Nanobody mutations at an interface with the AbiEi antitoxin

The starting design was a nanobody (VHH) modelled with all three of its complementarity-determining regions (CDRs) against the AbiEi antitoxin, a transcriptional regulator from a type IV toxin-antitoxin system. All structures and binding changes described here were computational predictions rather than experimental observations. Residues are numbered sequentially along each chain, not by an antibody numbering scheme.

Target sequence: MIKIDKMKNEFKKHGGVLKTSELNGLGFSSRKINKLMEEGIISRIKHGFYELTDYIPKEEVIIARLFPEAVIFLESAMLNYGYTDRIPPAWQIAVDKNSQKTKYDIEYPLIEPFYLEPKFIDIGIDIIQVDGVEVKIYDRDRTICDVLRYEKKLEEEVFTNAIKRYVEDSKKNVRKLFEYAIIFNIKNKVQTYIRVWL

Starting nanobody sequence: QVQLVESGGALVQPGGSLRLSCAASGFTISLYIMRWYRQAPGKEREWVAGMPLDSDRTSYEDSVKGRFTISRDDARNTVYLQMNSLKPEDTAVYYCNVNIGRRYWGQGTQVTVSS

Structure prediction before any mutation:
Amino acid sequence: MIKIDKMKNEFKKHGGVLKTSELNGLGFSSRKINKLMEEGIISRIKHGFYELTDYIPKEEVIIARLFPEAVIFLESAMLNYGYTDRIPPAWQIAVDKNSQKTKYDIEYPLIEPFYLEPKFIDIGIDIIQVDGVEVKIYDRDRTICDVLRYEKKLEEEVFTNAIKRYVEDSKKNVRKLFEYAIIFNIKNKVQTYIRVWL
Amino acid sequence: QVQLVESGGALVQPGGSLRLSCAASGFTISLYIMRWYRQAPGKEREWVAGMPLDSDRTSYEDSVKGRFTISRDDARNTVYLQMNSLKPEDTAVYYCNVNIGRRYWGQGTQVTVSS
């Protein structure tokens, strides 16, 4: 009883997701973990990762716990900043282009990995807290650079609304925008779509 | 070229304070997550503190929470680690880190806490 209560509290500290090593650290052997699953107390999300059966973790928490290197990207990041009203059918995440693609083969939540050069992944990463878990997401100014970079993938209405809402966003940092534009070699797109409104 | 140079390490008594500096060049620190790590003799390098792009969302390893504060000065392109209420277990070489496609480290600065 006390040991199960400690386990449930540990799940809460990690947004409802624990690793095998974290359960082992609480004194749960592989045999005990299997018994908890047989009793319907916990369920496996993916090999080595577990959730409480009576608690559904938020999807971005699952992503952050399973893929700590991944960064919430493009339309998924746009949604966070209010630059779109469309919920993408899968979580868009930026990951290392050299990653094995099978690493991201999961049934739930649905994810769409974008494989980026490592040097471009690390620029503009912000951290948000979701249920006690740090979730990586690109900042609002990097997100608009990604909108410009991925114009051809985005529907015209999605692209246009993102630009309009960014221009109207009082929290935007135009200095960061231009620094990112130099790094991504998109100064012309920034001048075409954004500068006239600033 | 990315370079990180730590400074400010010293010998201090338990309960004392130190401020470490990490001067960065070759990149703009406000566009990347900056981190402090430490390495005690015979141990692996461990994470201590992180400075995300939003400076209101700094993060710390549990044993240093409330005692250590990471901060940055964007005009000087420098990251700091304010260490208060120092304990003998804080004795280590302290390293500044940035990831830009790969991990970059400074040469480290020695902090020794002993009576």

The nanobody sat along target residues Asp122 to Ile127, which run from a helix through a short loop into a strand. In CDR1, Leu31 lay against the target's Ile123, Lys176 and Tyr180 and shared a backbone hydrogen bond with Gly124. Its neighbour Tyr32 covered target Asp122 and Ile123, while Ile33 met target Ile125 and Ile127. In CDR2, Leu53 rested on target Gly124, Ile125 and Asp139, and Asp54 lay near the similarly charged target Asp126. In CDR3, the backbone of Gly101 hydrogen-bonded to target Asp122. Each mutation was made in the best design so far and compared with it.

The first design carried Tyr32Arg, replacing the CDR1 ring that covered the target's Asp122 and Ile123. In this binder, the mutation was predicted to reduce binding greatly, and it was not kept. No reliable bound arrangement emerged, so the arginine's contacts were unknown. Although arginine could in principle pair with an aspartate, a flexible, charged side chain was probably a poor substitute for a ring lying against Ile123.

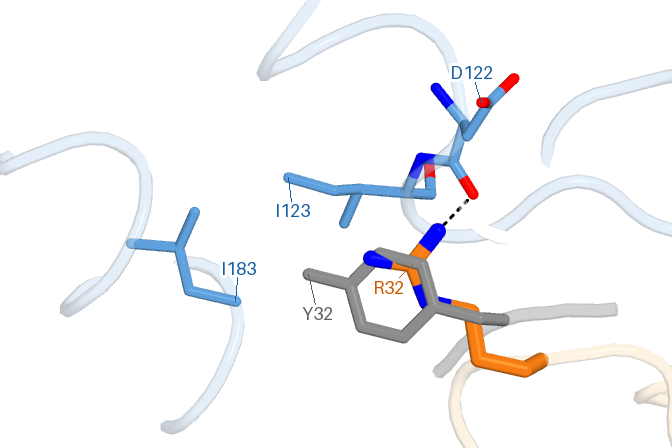
Tyr32Arg beside target Asp122, Ile123 and Ile183, with the old side chain in gray, the new one in orange and target residues in blue. Only one of the repeated predictions is pictured each time, with dashes for its possible hydrogen bonds; the description keeps to bonds found in a majority of the models.

Leu31Met changed the CDR1 residue that touched the target's Ile123, Lys176 and Tyr180. Once it was made, the modelled interaction was strengthened, and this became the best design so far. Met31 retained Ile123, Tyr180 and the backbone bond to Gly124, and exchanged Lys176 for Glu179 and Ile183 on the same target helix. The longer, unbranched side chain probably fitted further along this partly hydrophobic surface, outweighing the loss of nanobody Ile33's contact with target Ile125.

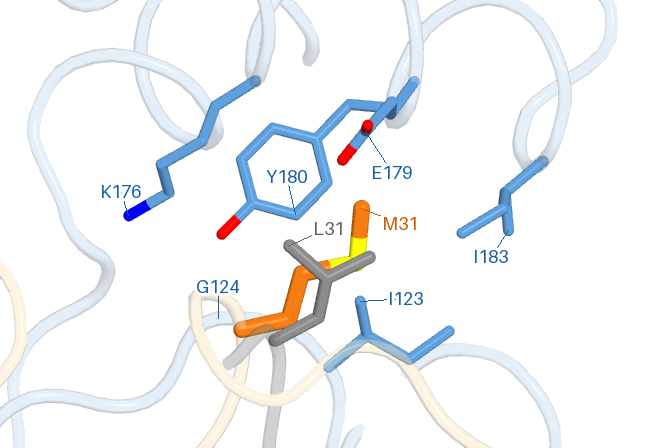
Leu31Met with target Ile123, Gly124, Lys176, Glu179, Tyr180 and Ile183.

Leu53Lys altered a CDR2 leucine that now lay against the target's Gly124, Ile125, Asp126 and Asp139, with its backbone bonded to Asp126. The resulting binder was predicted to be far looser than the best design so far and was discarded. It could not be placed on the target with confidence. The nearby aspartates might have suited a positive charge, but the site may have been too confined for so long a side chain.

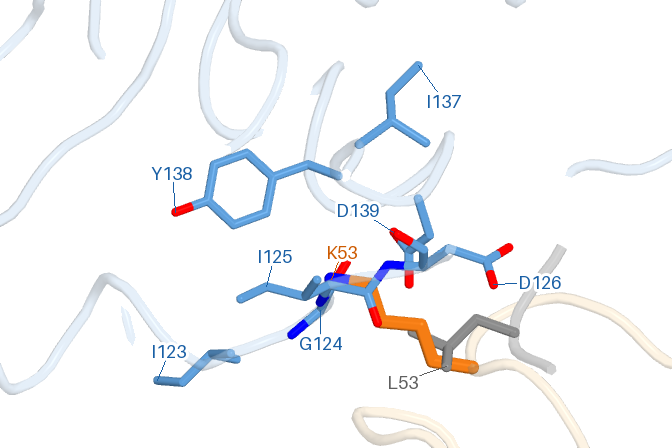
Leu53Lys, overlaid on the earlier design's pose, with target residues Ile123 to Asp126 and Ile137 to Asp139.

The next design combined Leu53Thr, at that same leucine, with Arg57Asn, at a CDR2 arginine that had no consistent contact with the target. Checked computationally, the pair looked like an upgrade, and both were carried forward. Thr53 stayed against target Gly124 and Ile125, bonded to the Ile125 backbone through both its own backbone and its hydroxyl, and hydrogen-bonded to Asp139. Asn57 bonded to target Asp126 and the backbone of Ile127. Short polar side chains appeared to suit the exposed edge of this strand, although this comparison could not divide the credit between them.

Neighbouring contacts also shifted. Nanobody Pro52 settled against target Asp126, Ile33 moved from target Asp126 and Ile127 to Ile125, and Met31 lost target Ile123. Nanobody Arg35 came near the positive charge of target Lys136.

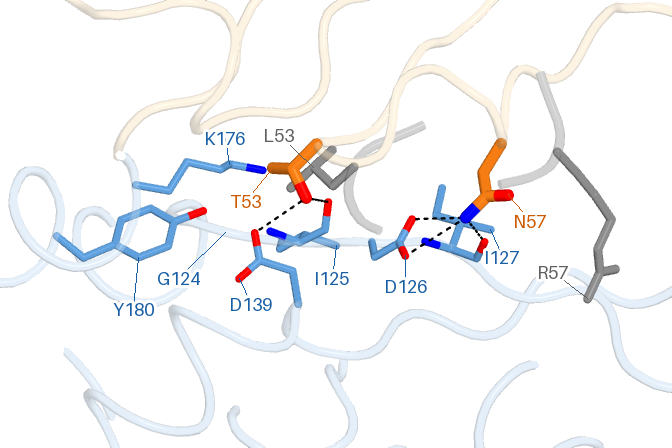
Leu53Thr and Arg57Asn with target Gly124 to Ile127, Asp139, Lys176 and Tyr180.

Thr53Leu then restored the leucine while retaining Asn57, removing the threonine that bonded to the target's Ile125 and Asp139. Following this mutation, predicted binding was sharply reduced, so Thr53 stayed. Leu53 resumed its earlier contacts but lacked the threonine's hydrogen bonds, and nanobody Pro52 left target Asp126. Other rearrangements, including a salt bridge from nanobody Asp54 to target Lys171, did not compensate. This isolated a contribution from Thr53, probably due to its small size and well-placed hydroxyl.

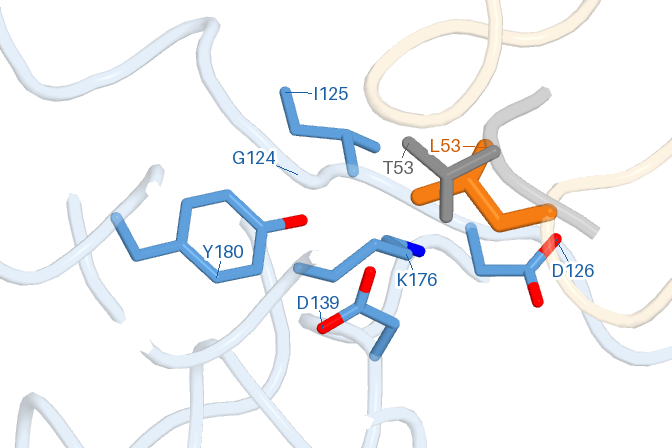
Thr53Leu with target Gly124, Ile125, Asp126, Asp139, Lys176 and Tyr180.

Asp54Arg reversed the charge of the CDR2 residue lying near the target's Asp126. The prediction was a worse binder, and the mutation was dropped. Arg54 nevertheless lay against Asp126 and formed a salt bridge with it, so the contacts did not explain the result. The cost of ordering a long side chain may have exceeded the value of the charge pair.

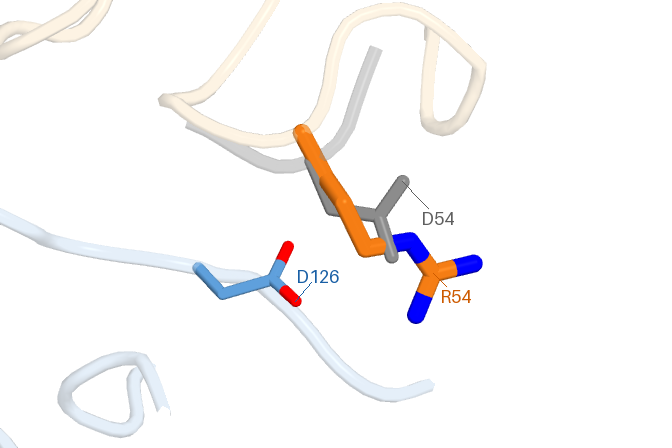
Asp54Arg beside target Asp126.

In CDR3, Asn99Lys replaced a residue that only grazed the target's Asp122. In this binder, the mutation boosted computed binding, and it joined the best design so far. Lys99 lay against Asp122 and formed a salt bridge with it. Lysine probably supplied both the reach and the complementary charge that asparagine lacked.

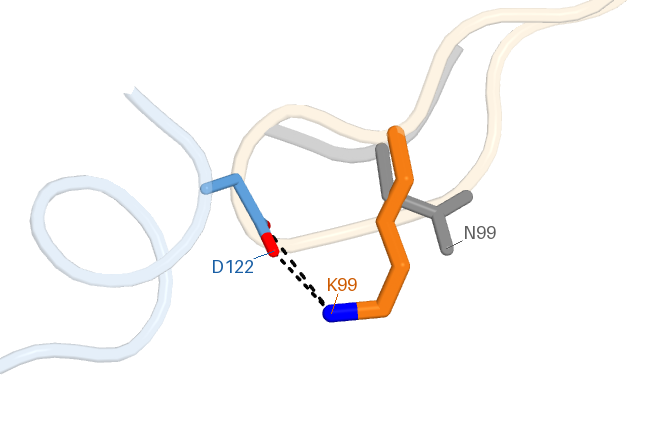
Asn99Lys beside target Asp122.

Asp54Asn returned to the aspartate near the target's Asp126, this time exchanging it for an amide. Once it was made, the predicted interaction was strengthened, and Asn54 was retained. It touched Asp126 and hydrogen-bonded to it, while nanobody framework residue Arg72 came near the like charge of target Lys176. Asparagine probably helped by replacing repulsion with a hydrogen bond at almost unchanged size. Arginine had also removed the negative charge, so fit appeared to matter as well.

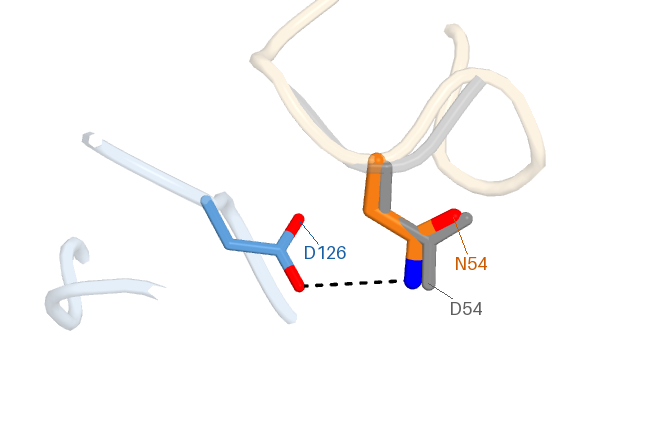
Asp54Asn beside target Asp126.

Thr53Leu was tested again, now with Asn54 and Lys99 present, at the threonine still bonded to the target's Ile125 and Asp139. The binder was expected to be much looser than the best design so far, and threonine was again kept. Leu53 touched target Gly124, Ile125 and Asp139 without hydrogen-bonding to them. Nanobody Pro52 and Asn57 also lost their contacts with target Asp126, suggesting that Thr53 helped seat the surrounding loop.

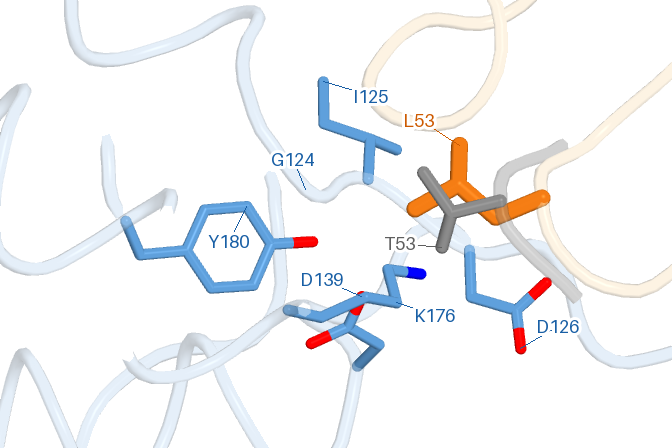
Thr53Leu in the design containing Asn54 and Lys99, with target Gly124 to Asp126, Asp139, Lys176 and Tyr180.

Ser59Tyr enlarged a CDR2 residue that hydrogen-bonded to the target's Glu134. In the computation, it made little difference, and Ser59 remained. Tyr59 lay against target Ile127 and Glu134 but lacked the hydrogen bond. The added surface contact may have roughly balanced the lost polar one.

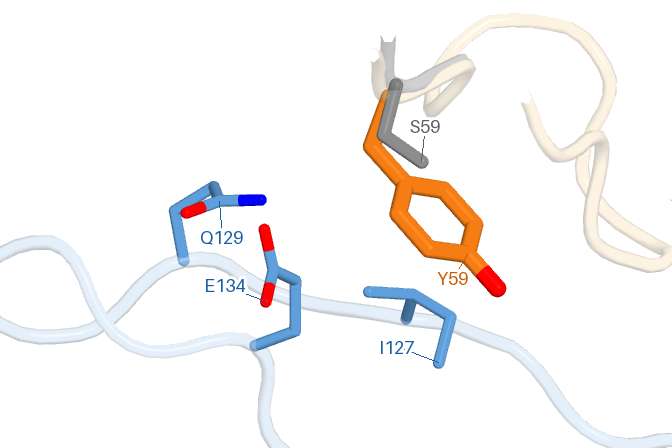
Ser59Tyr with target Ile127, Gln129 and Glu134.

Gly101Lys added a side chain to the CDR3 residue whose backbone bonded to the target's Asp122. Following this mutation, modelled binding was greatly reduced, and it was not adopted. Lys101 preserved the backbone bond and reached target Pro118 and Lys119. The loop may have needed glycine's small size or conformational freedom, and placing a positive charge beside Lys119 may have added a further penalty.

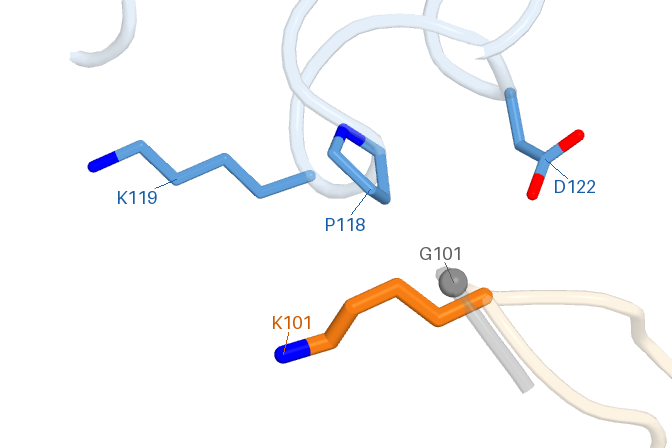
Gly101Lys with target Pro118, Lys119 and Asp122.

Gly101Trp put a large, neutral ring at the same glycine facing the target's Asp122. It gave a worse binder in the prediction, though by less than lysine, and was set aside. Trp101 also kept the backbone bond and touched target Pro118 and Lys119, while nanobody Arg72 moved away from target Lys176. These contacts showed no obvious defect, but the result suggested that charge was not the only difficulty at this position.

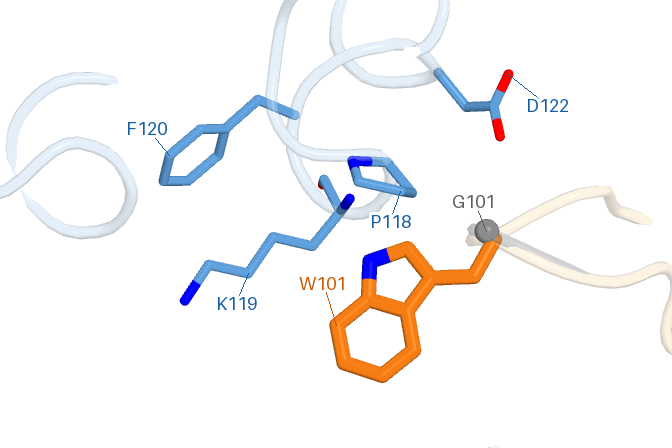
Gly101Trp with target Pro118, Lys119, Phe120 and Asp122.

Arg35Lys shortened the CDR1 side chain near the target's similarly charged Lys136. In this binder, the mutation left predicted binding essentially unaltered, so Arg35 stayed. Lys35 made no persistent contact with the target. The proximity of the two charges had probably cost little, although a neutral replacement was not tested.

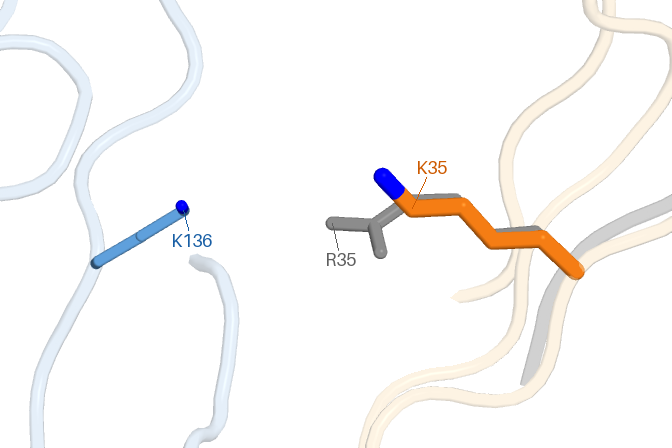
Arg35Lys beside target Lys136.

Asn57Met replaced the CDR2 amide that bonded to the target's Asp126 and the backbone of Ile127. Once it was made, the computed interaction was weakened, and Asn57 was kept. Met57 only brushed target Asp126, Ile127 and Gln129. Nanobody Ile33 lost a contact it had regained with target Ile127, and Arg72 again drew away from target Lys176. Like the original arginine, methionine engaged the strand poorly, suggesting that a short hydrogen-bonding side chain suited this position.

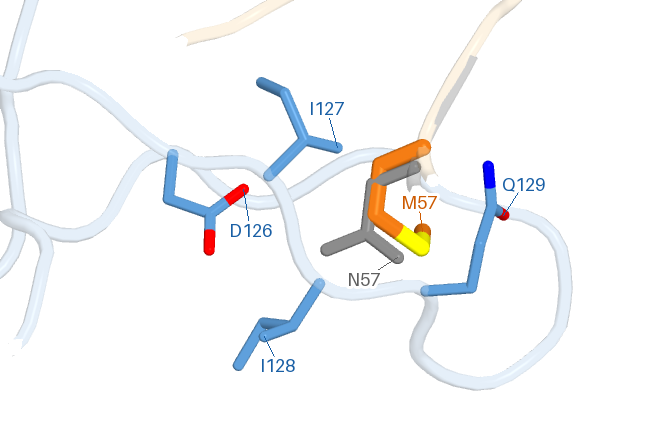
Asn57Met with target Asp126, Ile127, Ile128 and Gln129.

Gly101Pro constrained the CDR3 backbone where glycine bonded to the target's Asp122. The binder was predicted to be looser than the best design so far, and glycine was retained. Pro101 touched target Pro118 but lost the bond to Asp122, as expected for a residue without a backbone NH. Nanobody Arg72 also left target Lys176. Since lysine and tryptophan had kept that bond and still fared worse than glycine, all three results were consistent with a need for a small, flexible residue.

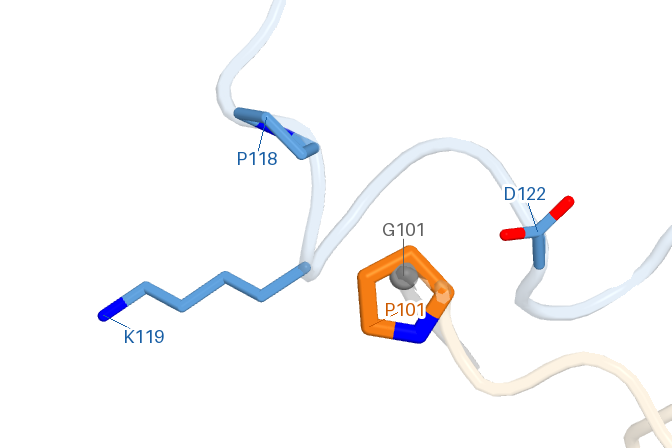
Gly101Pro with target Pro118, Lys119 and Asp122.

The best design overall carried Leu31Met, Leu53Thr, Asp54Asn, Arg57Asn and Asn99Lys. It was predicted to bind far better than the starting nanobody, and its interface was modelled with confidence.

Final nanobody sequence: QVQLVESGGALVQPGGSLRLSCAASGFTISMYIMRWYRQAPGKEREWVAGMPTNSDNTSYEDSVKGRFTISRDDARNTVYLQMNSLKPEDTAVYYCNVKIGRRYWGQGTQVTVSS

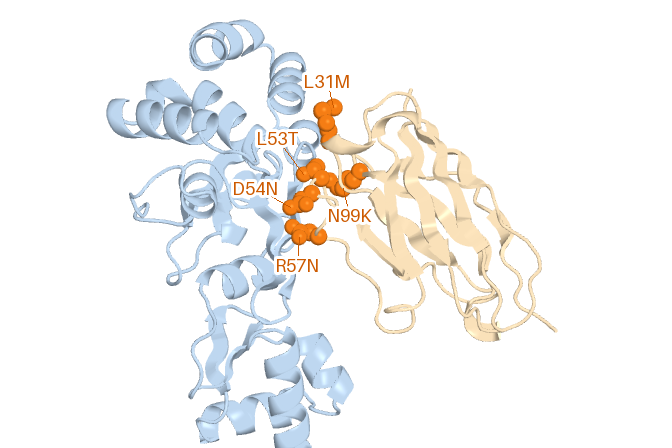
The whole final complex, with the target in pale blue, the nanobody in pale orange and side chains that differ from the start as orange spheres.

Overall, the predictions favored a binder that followed the target from Asp122 to Ile127 with a distinct chemistry for each part. In CDR1, they favored a flexible hydrophobic methionine at position 31 against target Glu179, Tyr180 and Ile183, and an aromatic ring at 32 over target Asp122 and Ile123. Nanobody Ile33, which was never varied, covered target Ile125 and Ile127. Along the target strand, they favored short, neutral hydrogen-bonding residues in CDR2: Thr53 for the Ile125 backbone and Asp139, Asn54 for Asp126, and Asn57 for Asp126 and the Ile127 backbone. Target Asp122 was best met by a lysine at position 99 and the backbone of a glycine at 101.

Nanobody positions 35 and 59 tolerated the substitutions tried. The predictions disfavored arginine at 32, leucine or lysine at 53, either aspartate or arginine at 54, methionine at 57 and every tested replacement of Gly101. An acidic target residue nearby was not sufficient reason to add a positive charge, which improved predicted binding only at position 99.